The surface this binder covers on ferredoxin:thioredoxin reductase is part helix and part loop. The helical part presents a phenylalanine among acidic side chains, with an arginine and a tyrosine farther along. The loops add a cysteine and a leucine in one region and a run of small polar residues in another.

The target sequence: MRKMRVAKEDVLKLYQRLDDEAEASGYHLNPDIEFTKELIRGLLTNEQRYGYWACPCRLASGAREEDLDIVCPCDYRDPDLTEYDQCYCALYVSEKVVRGEKTTDSIPERRGGAPERPKGKASSKTLPELPLPVWRCRVCGYLCARETPPEVCPICKARRERFEKFI

The starting design, a 70-residue minibinder: QSEKEETEKFRIKQAINYYKRYVKEEDEEAKQELKDIARMFVSHVSKENFLKYFPEFKDDLEFFYDEKLR

Predicted structure:
């Protein structure tokens, strides 16, 4: 039985947890509280179905390794916040949206379709050769220099698969 | 007031995008998920406001709203 009901209390608990974690990391949840709670219900539903927080606004494949880019917070959150002041599902928004200076809108799906940003020229050309690779947490931006990424990000608790080689 | 209108238009635009994908989808489980997502987006938007902003979907409302349960 995959269609189990998500308790209201579990939605409220996760809402509070995500709101606290977002504010602590410089992010903001959508101030439309009822809408935000529906997205969080979607995260919990996906957790029950698949075992991970697949984006509630995208179709999950059901295989975590194929969906790493859309495990919430997704790989597209930061570029979408930068460009549009919101993520695709509008769970996360910029401070401009929180203050009422901008409203949410439909934005293009960056997964497989967004225009590429200009490739950074030569930042690797100007950097000295480093004794260890540098890893970046895709969730929160934590950087570390290690032979392999940590098992768990010390800042946001994201698992190793959410790290990418930065340098 | 206009901020509420823009928020409702956003929700409806998203729901319509999922409806369009639903029509093209062949997998029954994927179709149901697309419907659920679309309905999530308009869960706090009235039929009246939906049609006010997007009257061309007049004949598609049963996809977005379950009248038999209400």
């Amino acid at each position: 039985m995959r269609k189990m009901r998500v308790a209201k209390e579990d939605v409220l608990k996760l809402y509070q947890r995500l709101d606290d974690e977002a504010e602590a990391s410089g992010y903001h949840l959508n101030p439309d509280i009822e809408f935000t709670k529906e997205l969080i219900r979607g995260l919990l539903t996906n957790e029950q179905r698949y075992g991970y927080w697949a984006c509630p606004c995208r179709l999950a494949s059901g295989a975590r390794e194929e969906d790493l880019d859309i495990v919430c917070p997704c790989d597209y959150r930061d570029p979408d916040l930068t460009e549009y002041d919101q993520c695709y599902c509008a769970l996360y928004v910029s401070e401009k949206v929180v203050r009422g200076e901008k409203t949410t809108d439909s934005i293009p799906e960056r997964r497989g379709g967004a225009p590429e940003r200009p490739k950074g020229k030569a930042s690797s050309k100007t950097l000295p050769e480093l004794p260890l690779p540098v890893w970046r947490c895709r969730v929160c931006g934590y950087l570390c220099a290690r032979e392999t990424p940590p098992e768990v990000c010390p800042i946001c608790k994201a698992r190793r698969e959410r790290f990418e080689k930065f340098i | 007031q206009s901020e509420k209108e823009e928020t409702e238009k956003f929700r409806i635009k998203q729901a319509i995008n999922y409806y369009k994908r639903y029509v093209k989808e062949e997998d029954e489980e994927a179709k149901q998920e697309l419907k659920d997502i679309a309905r999530m987006f308009v869960s706090h938007v009235s039929k009246e406001n939906f049609l006010k902003y997007f009257p061309e979907f007049k004949d598609d409302l049963e996809f977005f709203y379950d009248e038999k349960l209400r």

The binder's first helix reaches the target loop from T103 to S106, along with D32, F35 and C57. Its second helix covers the target's E34, F35, E38 and L39 and extends to Y50, C57 and L59. All structures and outcomes here are computed predictions about the interface, not measurements. Each variant is built from and compared with the best design so far, called the reference.

The first edit is E3M, in helix 1, where the binder's glutamate rests against the target's T103. What does it do to target engagement? Probably nothing, according to the prediction. The methionine only grazes the target's G100, so it seems to trade one modest contact for another. The starting design remains the reference.

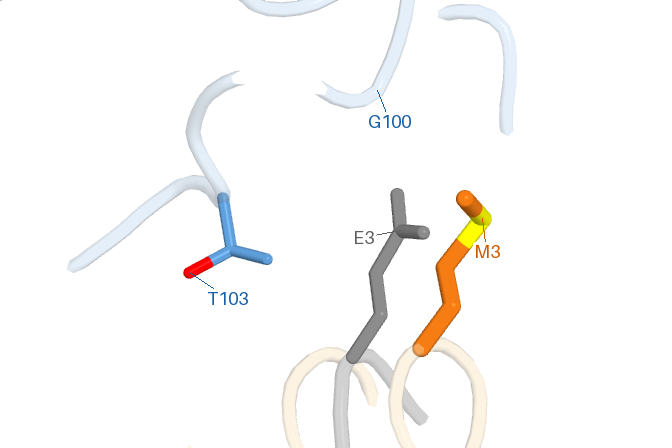
E3M beside target G100 and T103, with the old side chain in gray, the new one in orange and target residues in blue. Here and below, any dashes link polar atoms that lie close in one sampled model; the text counts only contacts that most of the models share.

Farther along helix 1, the binder's N17 brushes the target's S106. Is the N17Y variant a stronger or weaker binder than the reference? It is predicted to be weaker. The variant cannot be placed reliably on the target, so its contacts are unknown. Tyrosine may be too bulky for this spot, and the asparagine stays.

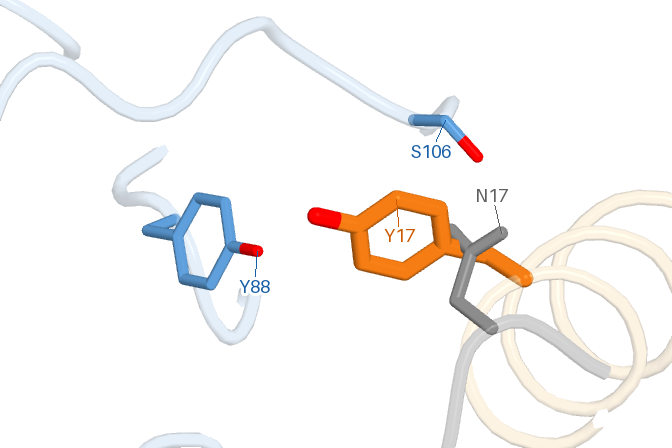
N17Y with target Y88 and S106.

In helix 2, the binder's M40 lies against the target's E38 and L39. Does M40L make a weaker or stronger partner? Weaker, it appears from the prediction, and no dependable bound arrangement emerges. Both side chains are hydrophobic, but leucine is shorter and branched, so methionine's reach and flexibility may be what suits this surface. The edit is dropped.

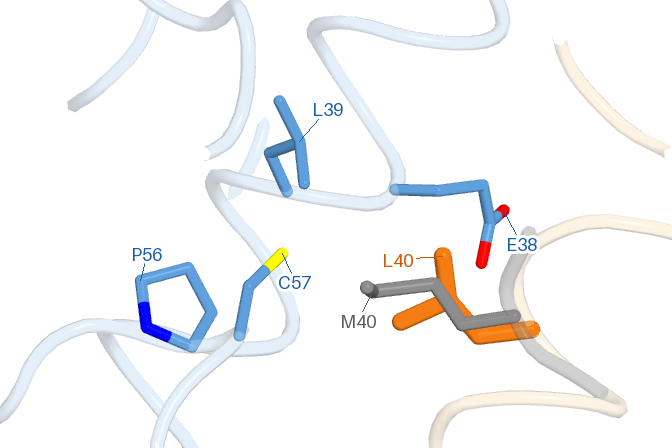
M40L with target E38, L39, P56 and C57.

R11Y+D36E changes both helices. In helix 1, R11 forms a salt bridge with the target's D32 and leans on F35, while in helix 2, D36 only just reaches the target's R49. Would a colleague be right to expect poorer binding? No, predicted binding is stronger, and this variant becomes the reference.

The binder's Y11 hydrogen-bonds to D32 and keeps the F35 contact, and E36 forms a salt bridge with R49. Elsewhere, binder S43 gains contact with target E38, while binder F10 loses contact with F35. Tyrosine plausibly suits an acid beside an aromatic ring, and glutamate's extra carbon probably closes the distance to R49. Since the edits arrive together, neither can claim the gain alone.

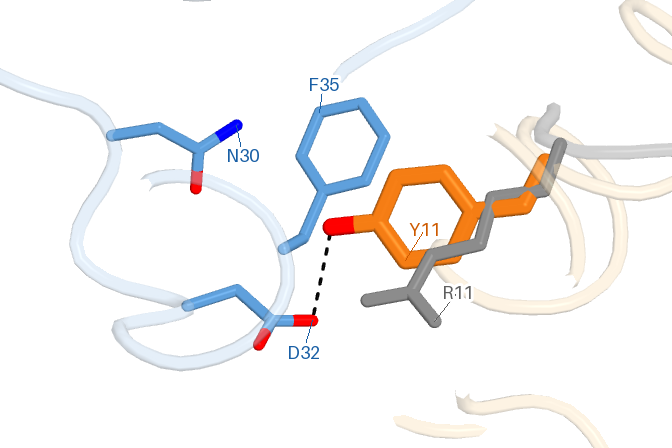
R11Y with target N30, D32 and F35.

Y11F+K13E alters that new tyrosine, with its contacts to target D32 and F35, and a nearby helix 1 lysine that pairs with target D105. What follows for target engagement? The prediction is far weaker engagement, with no trustworthy placement on the target. Phenylalanine lacks the hydroxyl needed to bond with D32, and glutamate puts a negative charge near the negative D105. Either or both could be responsible, and neither is kept.

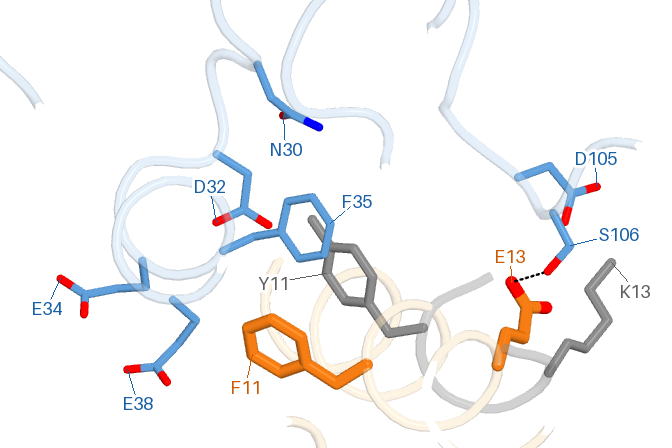
Y11F+K13E with target residues including D32, F35, D105 and S106.

The binder's R21, late in helix 1, makes glancing contact with the target's L59. Is R21F a stronger or weaker binder than the reference? Far weaker, in the prediction. Phenylalanine beside leucine sounds like a natural hydrophobic match, but the modelled complex is too uncertain to show any such contact. A rigid ring may fit poorly at this edge of the interface. R21 stays.

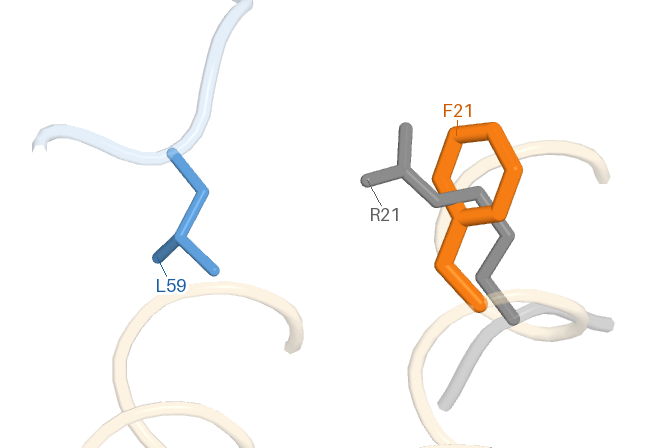
R21F with target L59.

The binder's A30 also lightly touches target L59, from early in helix 2. Is A30L a weaker or stronger partner for the target? Far weaker, the computation suggests, and where it would sit is unclear. One reading is that alanine occupies a tight space, where a larger side chain would push the helix away. The reference is unchanged.

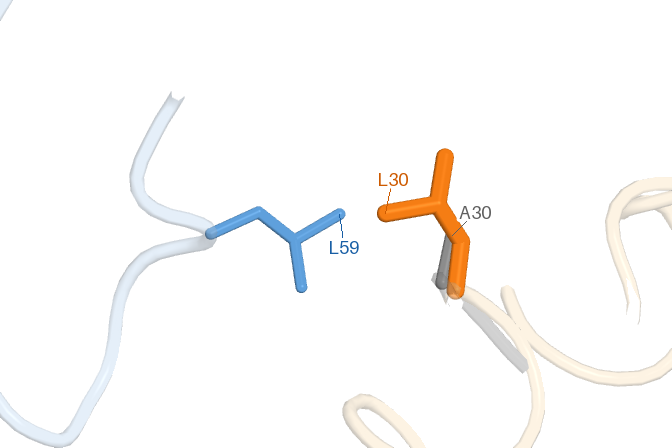
A30L near target L59, with the variant laid onto the earlier design's pose.

E3M now returns, this time in a binder carrying R11Y+D36E, where E3 only skims the target's G100 and T103. Is a colleague who expects poorer binding right? No, the variant is predicted to bind more strongly, and it becomes the reference. M3 settles against both G100 and T103, and the binder's H44 gains a hydrogen bond to target E38. The same edit made no clear difference in the starting design, so the intervening edits may have shifted the helix enough for methionine to fit.

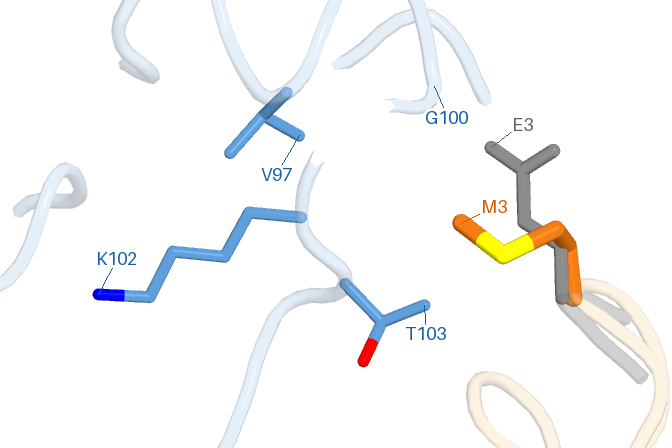
E3M with target V97, G100, K102 and T103.

That histidine, H44 in helix 2, rests on the target's E34 as well as bonding to E38. What is the consequence of H44F for engagement? Probably stronger engagement, by the prediction, and the edit is carried forward.

F44 lies against the target's E34, F35 and E38. The binder's F10 also regains F35 and its N17 hydrogen-bonds to target S106, although M40 loses target L39. The new ring probably extends an aromatic cluster around F35 while covering the carbon stems of the glutamates, which seems to outweigh the lost hydrogen bond.

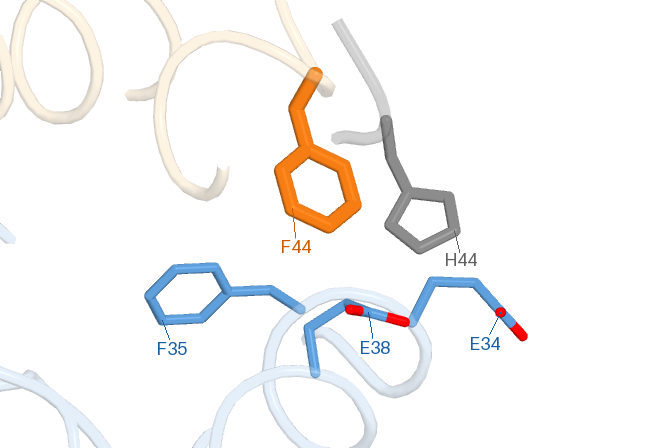
H44F with target E34, F35 and E38.

The binder's E25 sits in the loop between the two helices and has no lasting contact with the target. Is E25M a stronger or weaker binder than the reference? Stronger, as modelled, so it becomes the new reference. M25 makes only faint contact with target L59, too little to explain the gain. Removing a charge near that hydrophobic residue might help.

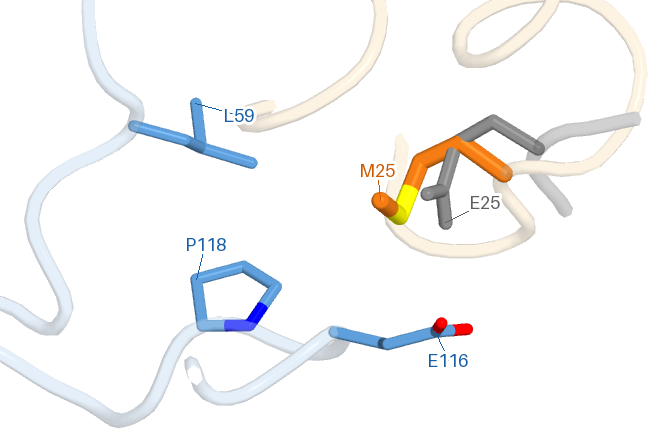
E25M with target L59, E116 and P118.

In this reference, the binder's A30 sits snugly against the target's L59. Does A30K make a weaker or stronger partner? The predicted answer is weaker. Lysine still lies against L59, so a lost contact is not the explanation. Taken with A30L, the result suggests that this position prefers a small side chain, and alanine is retained.

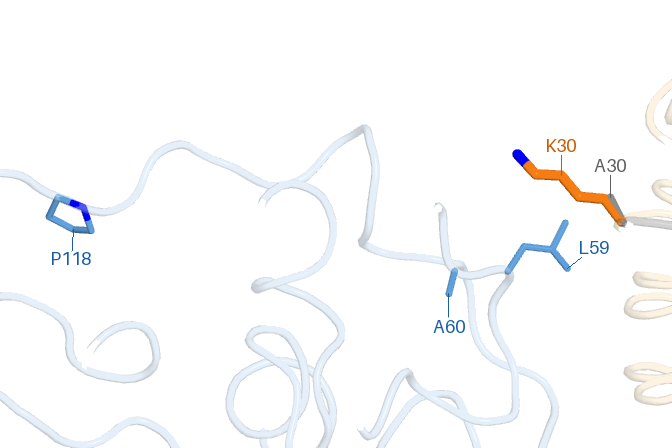
A30K with target L59, A60 and P118.

Q14H+Y18N changes two helix 1 residues. Q14 touches and hydrogen-bonds to the target's S106, while Y18 rests on target C57 and hydrogen-bonds to its backbone. Is a colleague right to suspect poorer binding here? Yes, predicted binding is far poorer.

H14 switches to the target's Y88, touching it and bonding to its backbone. N18 hardly reaches C57, and the binder's E6 loses target T103. The new bond apparently cannot make up for what is lost, though this variant cannot divide the blame between its edits. Both are discarded.

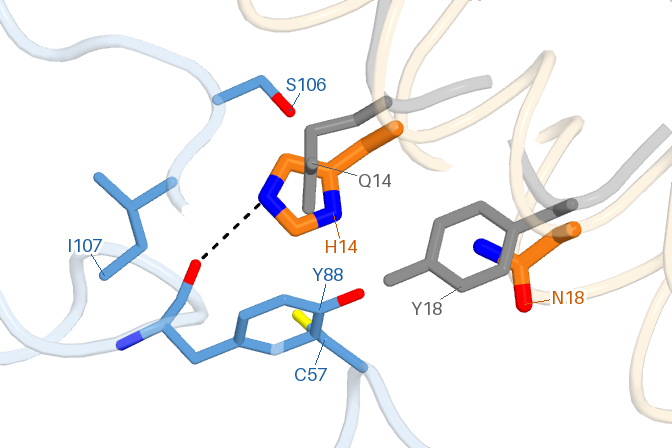
Q14H+Y18N with target C57, Y88, S106 and I107.

Q14H alone replaces the glutamine that bonds to target S106 and leaves the binder's Y18 in place. How does engagement respond? It is again predicted to be far weaker, this time without a reliable bound structure. The histidine is thus enough to do serious harm, perhaps because its ring cannot reproduce glutamine's reach and bonding geometry. The effect of Y18N alone remains unknown, and Q14 stays.

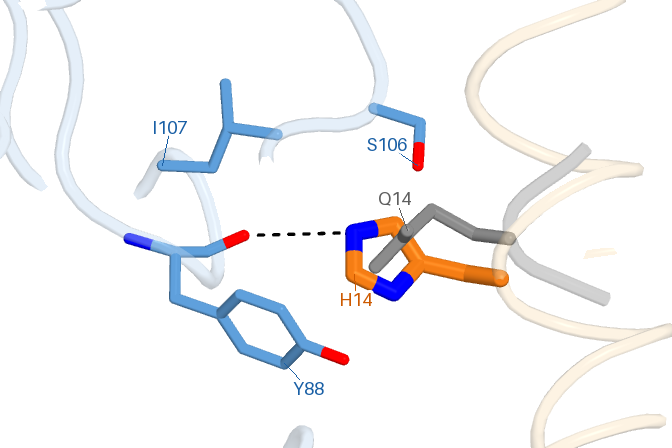
Q14H with target Y88, S106 and I107.

R21M revisits the helix 1 arginine that brushes the target's L59. Is this a stronger or weaker binder than the reference? Neither, as it is predicted to be about on par. M21 makes no persistent contact with the target. Arginine's charge therefore looks dispensable, and the trouble with R21F more likely came from the ring. The reference keeps R21.

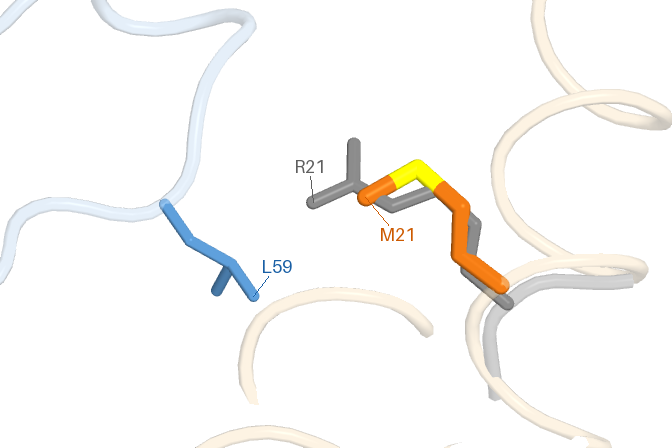
R21M with target L59.

N17Y comes up again, now that the binder's N17 hydrogen-bonds to the target's S106. Is it a weaker or stronger partner in this setting? Far weaker, the prediction indicates. The tyrosine gives up that bond and merely grazes target Y88. Both attempts point to a preference for a compact polar side chain here, and the edit is set aside.

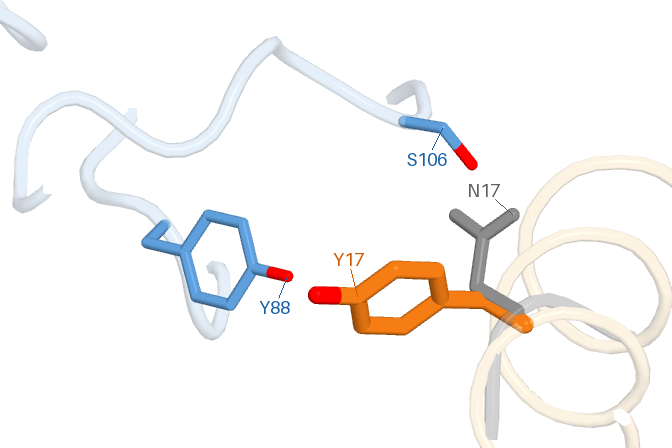
N17Y with target Y88 and S106.

D27Y replaces an aspartate in the binder's loop that has no stable contact with the target. Should we agree with a colleague who expects poorer binding? Yes, computed binding is far poorer, and the edit is not kept. Y27 has no stable target contact either, so contacts do not explain the loss. Aspartate often stabilizes turns and helix starts, and it may do so ahead of helix 2.

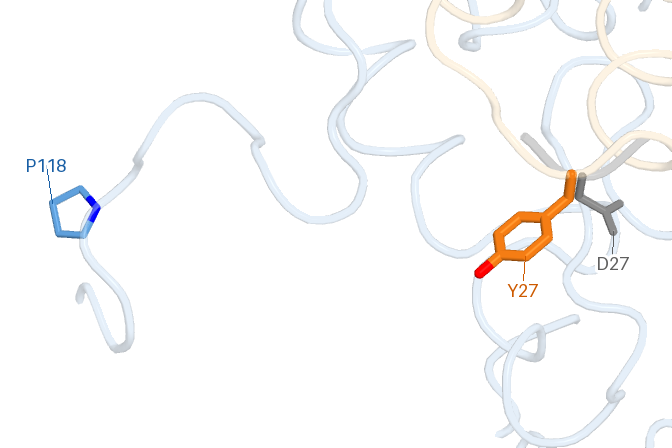
D27Y with target P118.

The best design overall carries E3M+R11Y+E25M+D36E+H44F. It is predicted to bind far better than the starting design, with a confidently modelled interface.

Its sequence: QSMKEETEKFYIKQAINYYKRYVKMEDEEAKQELKEIARMFVSFVSKENFLKYFPEFKDDLEFFYDEKLR

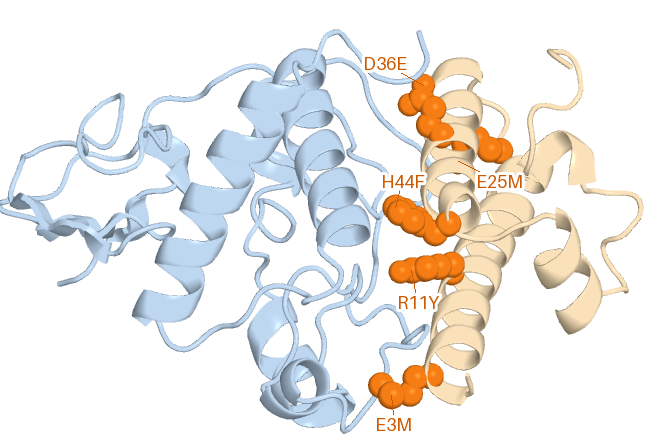
The whole final complex, with the target in pale blue, the binder in pale orange and side chains that differ from the start as orange spheres.

Against this target, the predictions favor aromatic side chains around its F35, supplied by the binder's F10, Y11, F41 and F44. Around that cluster they favor matched polar partners: a tyrosine hydroxyl at binder position 11 for target D32, lysine at 13 for D105, amides at 14 and 17 for S106, and glutamate at 36 for R49. The evidence for positions 11, 13 and 36 comes from paired edits, so their separate contributions are uncertain.

The target's C57 and L59 are covered by the binder's Y18, E33, L34, I37 and F41, with a small alanine at 30. Flexible methionine is favored at binder positions 40 and 25, and at 3 once Y11 and E36 are present.

The predictions argue against aromatic rings at binder positions 17, 21 and 27, histidine at 14, larger side chains at 30, leucine at 40, and removing the hydroxyl at 11 while reversing the charge at 13. At this site, a residue with little target contact does not necessarily have room to grow.